# Substitutions in a minibinder against a GTP cyclohydrolase 1 type 2 homolog

The target is a GTP cyclohydrolase 1 type 2 homolog from Spirochaetota.

Target sequence: MKIEVLADYIRTRLNLDEFVDADVSLNGLQVGRPGKEIKRIVCAVDASLATFRKAAEMQADAIFVHHGLFWGKPIAVTGIHYQRLAVLLEHDIALFAAHLPLDAHAELGNNATMAKLLGIADPQPFGLYHGKYIGYSGTLPKPMDVDEIARELDLGPESGLHVLPFGKDMITTVGIISGGAAFEVQDAIAMGLDAYITGETSHTMHPYCQEAGITMICGGHYATEVFGVRQMASEFGVKLGLDASFIALPTAL

Starting binder: MFYEDLPPEERRRRYKAYYEREKRMFLKWAKINPDMGKPLSEFEAIWERLFLRQFSDPEDIAFILRN

Co-folded model of the target and the binder:
Amino acid sequence: MKIEVLADYIRTRLNLDEFVDADVSLNGLQVGRPGKEIKRIVCAVDASLATFRKAAEMQADAIFVHHGLFWGKPIAVTGIHYQRLAVLLEHDIALFAAHLPLDAHAELGNNATMAKLLGIADPQPFGLYHGKYIGYSGTLPKPMDVDEIARELDLGPESGLHVLPFGKDMITTVGIISGGAAFEVQDAIAMGLDAYITGETSHTMHPYCQEAGITMICGGHYATEVFGVRQMASEFGVKLGLDASFIALPTAL
Amino acid sequence: MFYEDLPPEERRRRYKAYYEREKRMFLKWAKINPDMGKPLSEFEAIWERLFLRQFSDPEDIAFILRN
Repeated sequence: MKIEVLADYIRTRLNLDEFVDADVSLNGLQVGRPGKEIKRIVCAVDASLATFRKAAEMQADAIFVHHGLFWGKPIAVTGIHYQRLAVLLEHDIALFAAHLPLDAHAELGNNATMAKLLGIADPQPFGLYHGKYIGYSGTLPKPMDVDEIARELDLGPESGLHVLPFGKDMITTVGIISGGAAFEVQDAIAMGLDAYITGETSHTMHPYCQEAGITMICGGHYATEVFGVRQMASEFGVKLGLDASFIALPTAL
Repeated sequence: MFYEDLPPEERRRRYKAYYEREKRMFLKWAKINPDMGKPLSEFEAIWERLFLRQFSDPEDIAFILRN
């Protein structure tokens, strides 16, 4: 399909325009030759040099990422920025990004997908960020301990799993925001939720969660943000008939 | 997971672990997306064929697929 048709599909499917004011990410097409034909697309979490080199080896026409190159400020294309862009331009590879829209999406999003994997039947919008709900909350189908929750989301020491275990042993209600959303635990506390699931934590969250009596499950920033890009790989393959795949370049953060 | 700089034996072991993790996650994902328009076995075969494209060495691929 033409690059412009794919860009329009992503824009409408993920509601990118709804996040223009909430998100500093340049969501949508970030790099691309006008009129390029897209047959093969590679999905990954991050716009790293290693991701771009692997996609070039795979003869990708395009890359779809959760974390793109452009974040609302001008950048000089020098050093590592030059190296990244040079791979894309030399191999004629398009780059698409979806940040907060892919966190928030009710069907394809990181947080909705985690809610589904946990068996939450009716997840509710959760975590108001710059006027947009980016996460989901809900009730587990049965009480679970932290080990059961981590197992359902495939989280462990290799993903950077860190647990602040200051709530109930058996968890029934959860709030979910992927990535670097440690401070949004305040929303889970205000709602009286048993646990809060996010990617990263911070030093001050230990006493804060202990005093609040809430469990924080920090699954890793990377590991909690693979779900949306995996969903998009399936979307591109199943609905658009593209040669689509996800590749992993994990961090322990 | 790209370990081209490692000795082949260690590289293959790491690639096999990566394949097994991604296959497990694919099967979990398939359970929450029941209406894909294809039988699961057919969709798994498509997934595996496309996933293996990230590996260039046929010996690495043979090792990954060994039971």

All structures and effects described here come from computation, not from experimental measurement.

## M25I

M25, in the binder's first helix, packs against target D154 and R230. The predicted effect of isoleucine here is negative, so the starting design remains the running best. The variant cannot be placed reliably on the target. Possibly a side chain that branches near the backbone fits less well than flexible methionine.

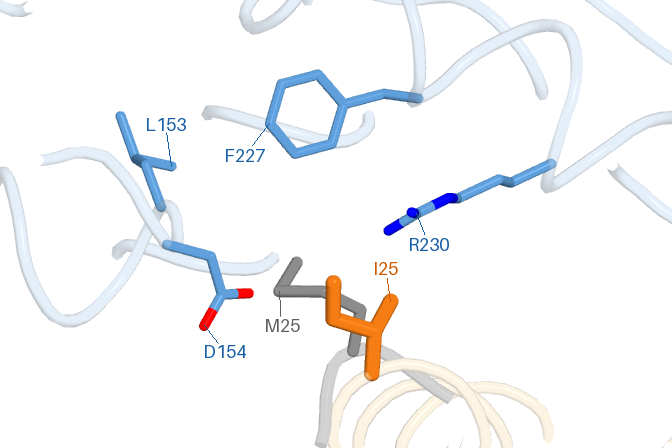
M25I, with the old side chain in gray, the new one in orange, and target L153, D154, F227 and R230 in blue. In every panel, a dashed line is a polar contact in that particular model; the text follows the consensus of the predictions, so the two can differ.

## R21N

On the same helix, R21 forms salt bridges with target D154 and E158, while lying near the like-charged R230. Asparagine is expected to reduce affinity and is not kept. No dependable binding mode emerges, but a short, neutral amide would necessarily give up both salt bridges.

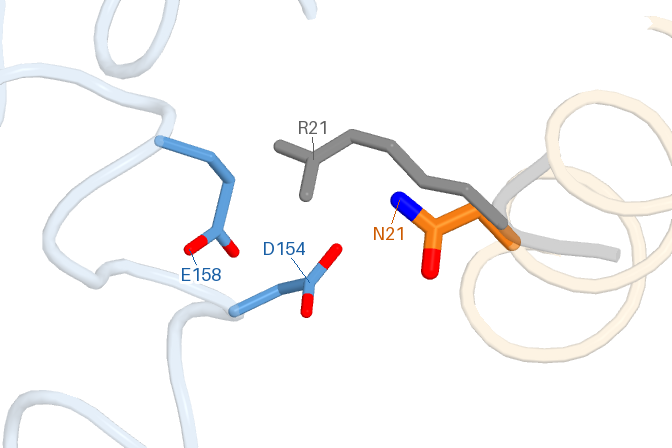
R21N beside target D154 and E158.

## R21F

Phenylalanine offers target D154 and E158 a large nonpolar ring in place of that arginine. The predicted effect is again negative, and R21 stays. The geometry is uncertain, though both substitutions together suggest that this acidic patch prefers a positive charge.

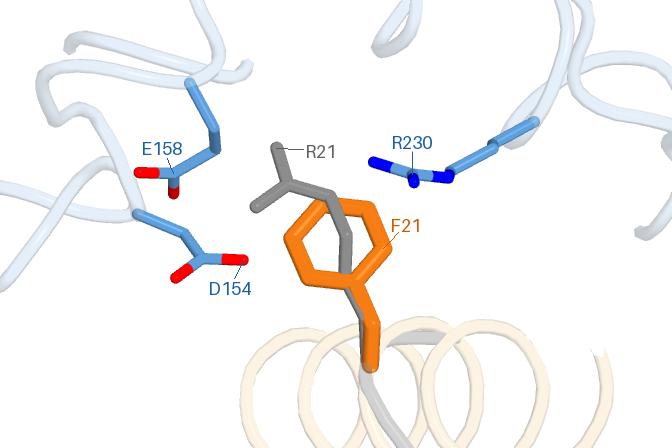
R21F laid onto the earlier design's pose, with target D154, E158 and R230.

## F2L

F2, in the binder's N-terminal loop, rests against target K54, I247 and L249. Leucine is expected to reduce affinity, leaving the running best unchanged. Without a trustworthy model of this complex, the cause stays open.

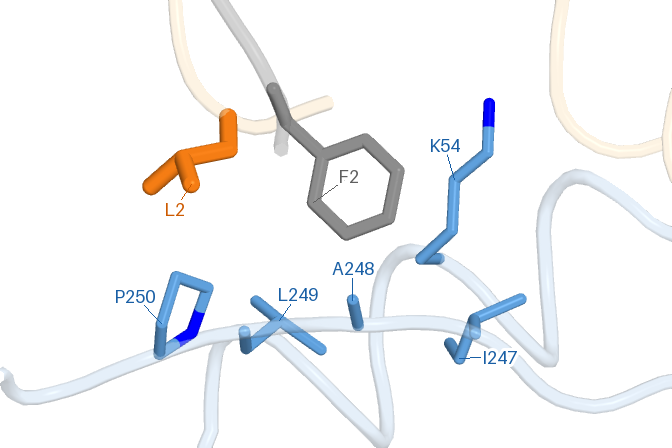
F2L near target K54, I247, L249 and P250.

## F43R

F43, in the binder's second helix, lies against target V238. Substituting arginine has a large positive predicted effect, and this variant becomes the running best.

R43 only grazes target S234 and V238. Elsewhere, binder K28 gains a salt bridge with target E152 and loses a hydrogen bond to the backbone of R151. These contacts hardly explain so large a gain, although arginine may suit a partly exposed site better than a hydrophobic ring.

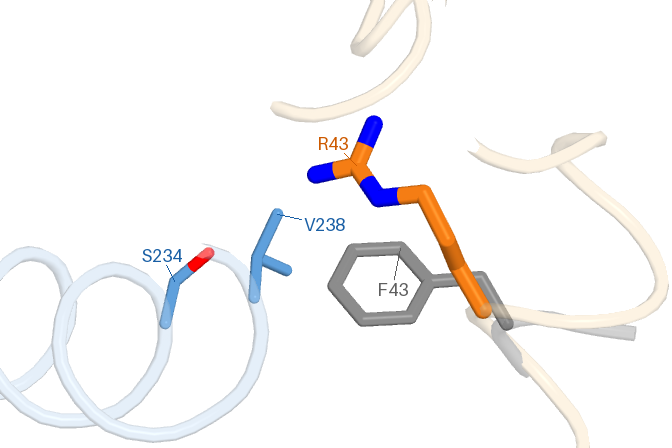
F43R next to target S234 and V238.

## R53Y

Binder R53, also in the second helix, forms a salt bridge with target D243 and leans on R40 despite their shared charge. Tyrosine is expected to reduce affinity greatly, so R53 is retained. Y53 still touches target R40, and binder E4 gains a salt bridge with target K54, but the D243 pairing disappears. A poor fit of the rigid ring may contribute, though the contacts do not settle the cause.

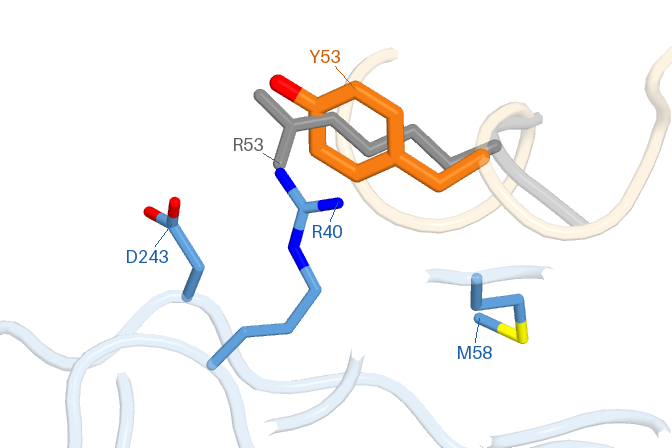
R53Y among target R40, M58 and D243.

## Q54E

Neighboring binder Q54 contacts target M58 and I247, hydrogen-bonds to the backbone of target F246, and uses its own backbone to bond with target K54. With glutamate, the predicted effect is strongly negative, and the variant is dropped. Its placement is unresolved. Glutamate has nearly the same shape but cannot donate a side-chain hydrogen bond, and its charge is probably costly beside nonpolar residues.

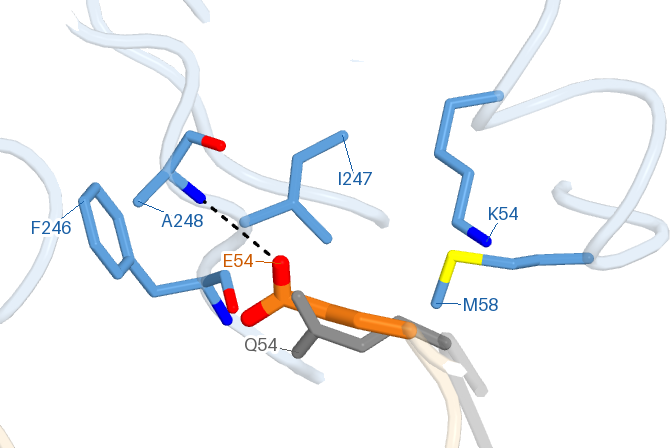
Q54E with target K54, M58, F246 and I247.

## F2L on the F43R background

Leucine again replaces binder F2, which in the running best touches target K54 and L249. This time the substitution is expected to reduce affinity sharply, and F2 stays. L2 meets target P250 instead of the former partners, suggesting that leucine settles the loop into a less favorable arrangement.

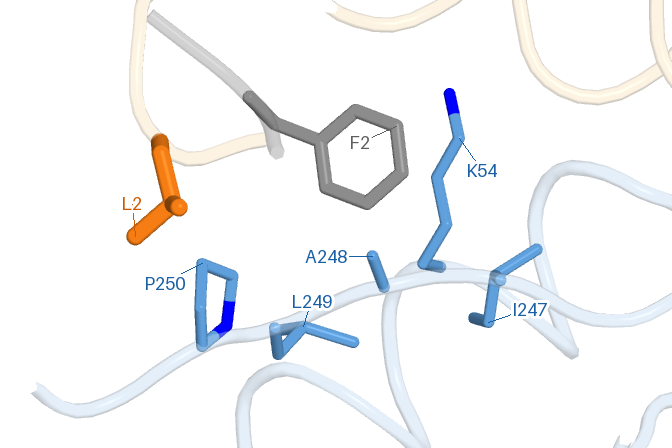
F2L alongside target K54, L249 and P250.

## W29L

W29, in the binder's first helix, spreads over target T113, K116, L117 and Q231 and hydrogen-bonds to Q231. Leucine is expected to enhance affinity, making F43R/W29L the running best.

L29 sits against target L117 and R230, and binder M25 now reaches target F227. Binder K28 regains its bond to the target R151 backbone, while losing its L117 contact and E152 salt bridge. The smaller side chain may let the helix seat better, outweighing the lost interactions.

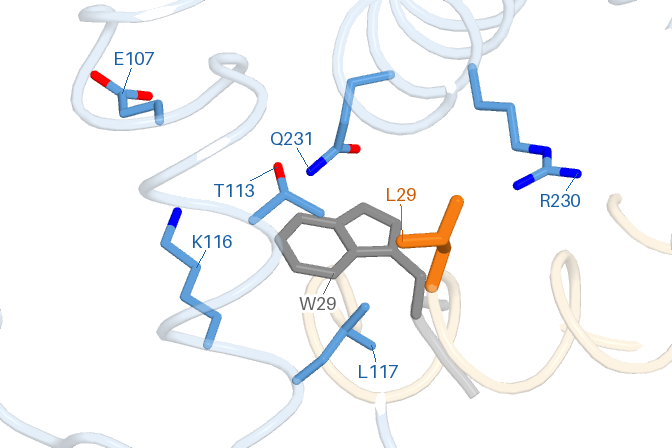
W29L amid target T113, K116, L117, R230 and Q231.

## L50G

L50, in the binder's second helix, contacts target D243, and glycine removes its side chain altogether. The predicted effect is positive, so F43R/W29L/L50G is carried forward.

G50 only brushes the target strand at D243, A244 and S245. Binder M36 gains contact with target K239, and binder K38 and R43 with target V238, although binder R24 loses its salt bridge to target D154. Glycine usually destabilizes helices, but here less bulk plausibly lets nearby parts of the binder move closer.

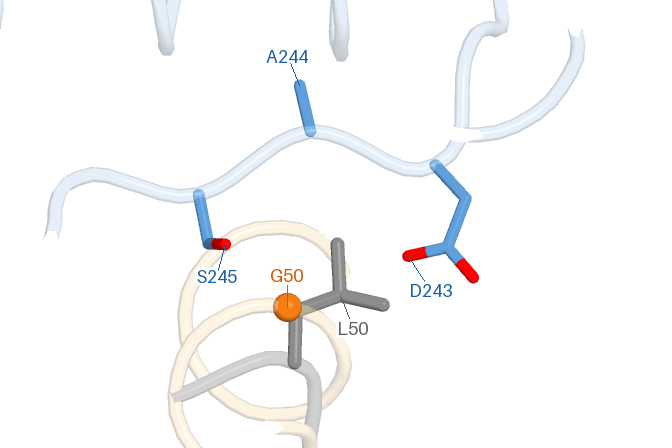
L50G facing target D243, A244 and S245.

## F2D

Aspartate puts a small acidic group where binder F2 meets target K54 and L249. The predicted effect is neutral, and the running best keeps F2. D2 makes no lasting target contact, and binder M1 loses touch with target P250. The ring thus appears dispensable in this background, so lost packing alone may not explain the leucine results.

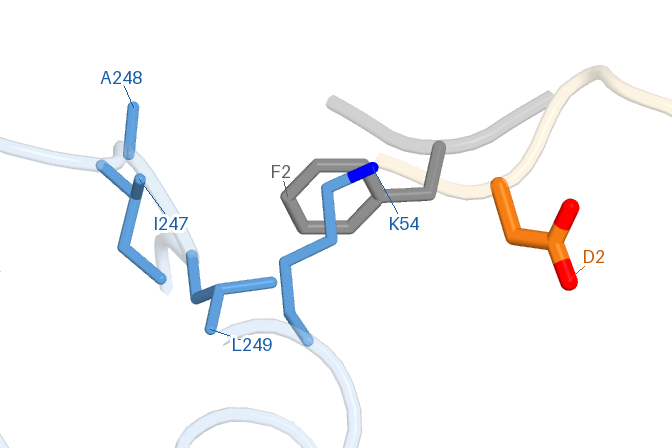
F2D near target K54, I247 and L249.

## F51R

F51, in the binder's second helix, makes only glancing contact with target S245. Arginine is expected to reduce affinity and is not adopted. Binder R51 and Q54 both gain hydrogen bonds to the target F246 backbone, but R51 lies near target R230, and binder M1 loses its contact with target P250. Charge repulsion may outweigh the added bonds.

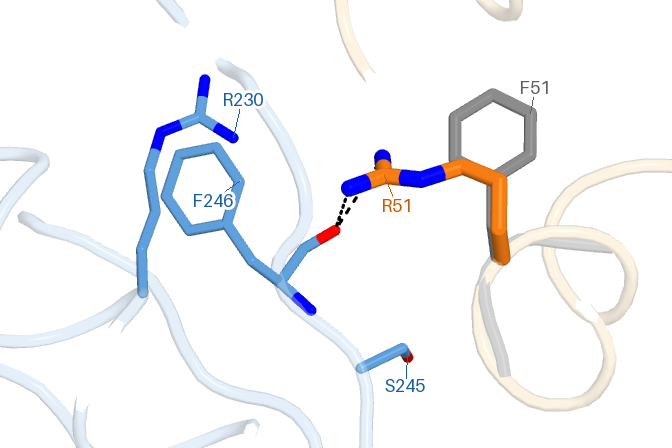
F51R with target R230, S245 and F246.

## N33P

N33, in the loop between the binder's helices, hydrogen-bonds to target Q231. Proline leaves predicted affinity about the same and is not carried forward. P33 bonds through its backbone to target K116, while binder K28 and M36 gain contacts with target L117 and E235, respectively. These additions may offset the lost bond.

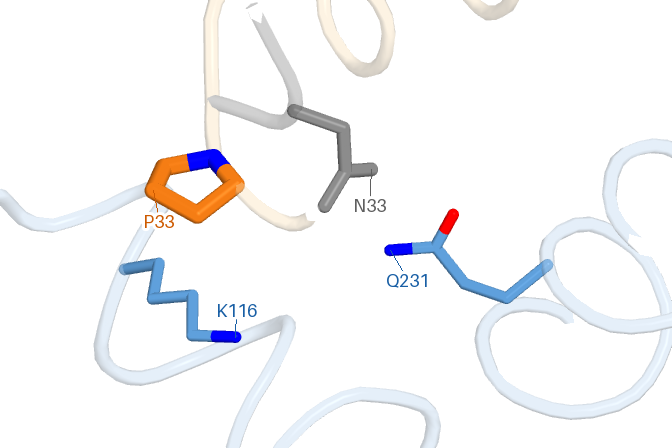
N33P beside target K116 and Q231.

## R53V

Valine replaces binder R53, which still pairs with target D243 and lies against R40. Essentially no change in affinity is predicted, and the running best stands. V53 packs against target R40 and M58. Both valine and tyrosine forfeit the salt bridge, so their different outcomes may reflect valine's compactness, or the different backgrounds in which they are tested.

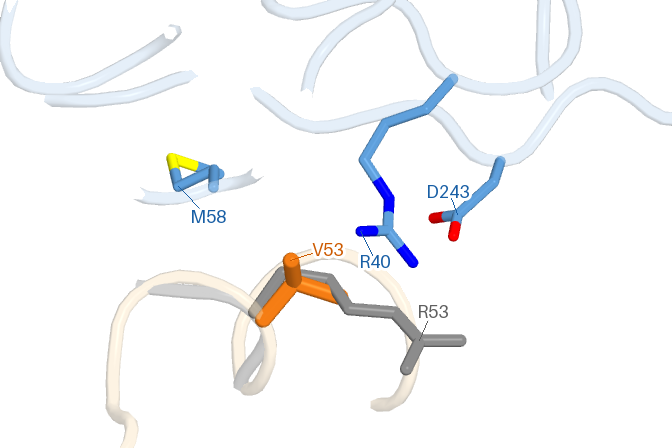
R53V among target R40, M58 and D243.

## E22K

E22, in the binder's first helix, forms a salt bridge with target R230 and touches F246. Reversing its charge with lysine has a large negative predicted effect, so E22 remains.

K22 pairs with target D154 but also lies against the positive R230, and the binder shifts. Binder F2 moves from target K54 and L249 to A248 and P250, binder M1 leaves P250, and binder Y3 hydrogen-bonds to target E158. Turning attraction to R230 into repulsion likely drives this rearrangement.

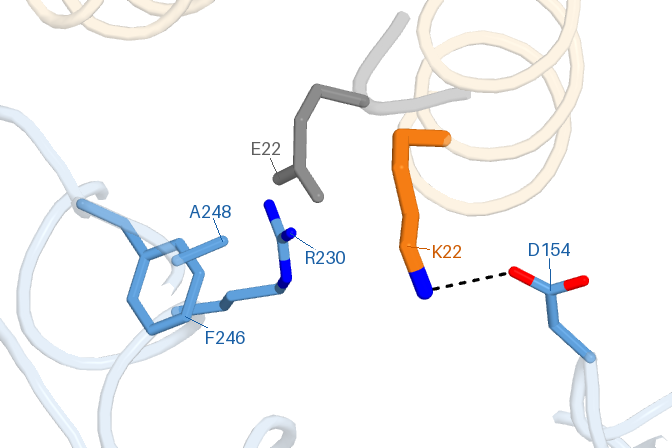
E22K with target D154, R230 and F246.

## G50A

Alanine adds a methyl group to binder G50, which skims target D243, A244 and S245. The predicted effect is neutral, and glycine stays. A50 nestles against target A244 and S245. Binder Q54 gains a bond to the target F246 backbone, while binder I46 loses contact with target V238. The site seems to accommodate a methyl group more readily than leucine.

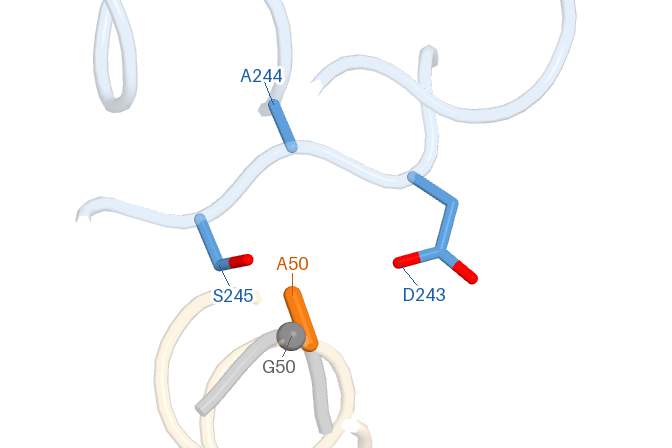
G50A opposite target D243, A244 and S245.

## I32L

I32, in the binder's first helix, rests on target K116 and L117. Its isomer leucine is expected to leave affinity much as it is, and is not kept. L32 has the same partners, suggesting that either aliphatic shape serves. Binder K28 gains contact with target L117, while binder M36 loses target S234.

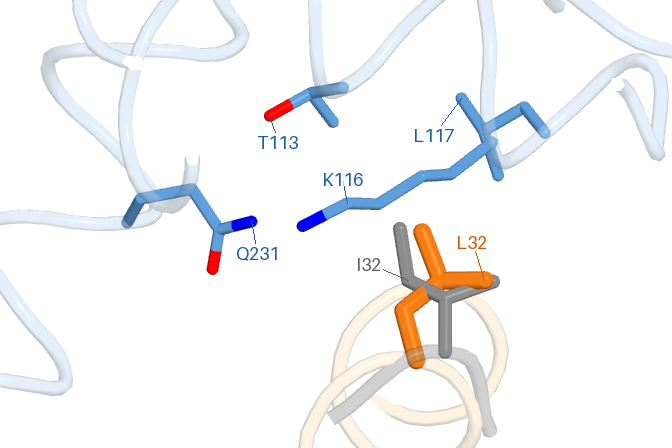
I32L next to target K116 and L117.

## F2Y

Tyrosine adds a hydroxyl to the ring of binder F2, which contacts target K54 and L249. Predicted affinity is about unchanged, and F2 is retained. Y2 touches the same residues, so the hydroxyl apparently adds little.

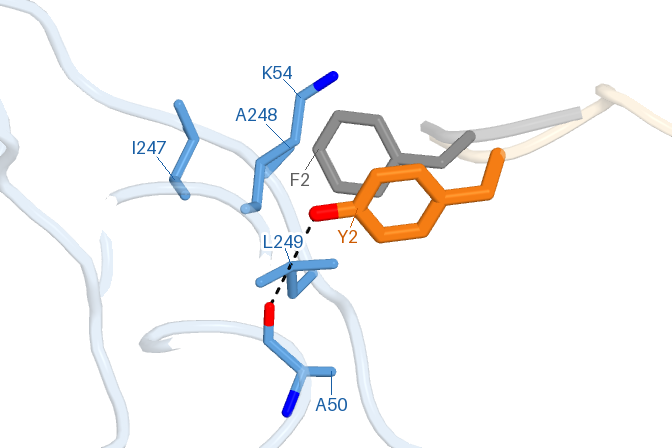
F2Y near target A50, K54 and L249.

## F43R/W29L/L50G and what the target favors

The best design overall is F43R/W29L/L50G, whose substitutions together are expected to enhance affinity greatly over the start. Its interface is modelled with confidence.

Final binder: MFYEDLPPEERRRRYKAYYEREKRMFLKLAKINPDMGKPLSEREAIWERGFLRQFSDPEDIAFILRN

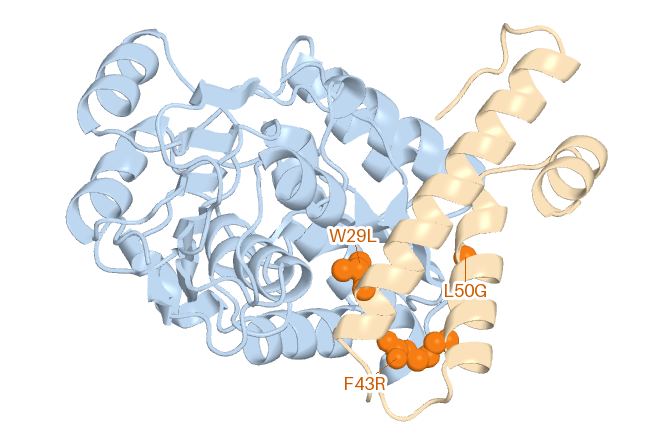
The final complex, with the target in pale blue, the binder in pale orange and the substituted positions 29, 43 and 50 as orange spheres.

Along the binder's first helix, the predictions favor an acidic residue at 22 facing target R230, flexible methionine at 25, and medium-sized aliphatic residues at 29 and 32 against target L117. Arginine is preferred at 21 in the starting design, although it is not among the final model's main contacts.

On the second helix, they favor arginine over phenylalanine at 43, glycine or alanine at 50, and neutral glutamine at 54 beside target M58 and I247. Position 53 accepts arginine or valine. Binder M1 and Y18 hydrogen-bond to the backbone of target A248 but are never varied, while position 2 tolerates phenylalanine, tyrosine or aspartate in the final background.

The predictions argue against placing a positive charge at binder positions 22 or 51 near target R230, an acid at 54, or bulky side chains at 29 and 50. They also disfavor isoleucine at 25 and, in the backgrounds tested, leucine at 2 and tyrosine at 53.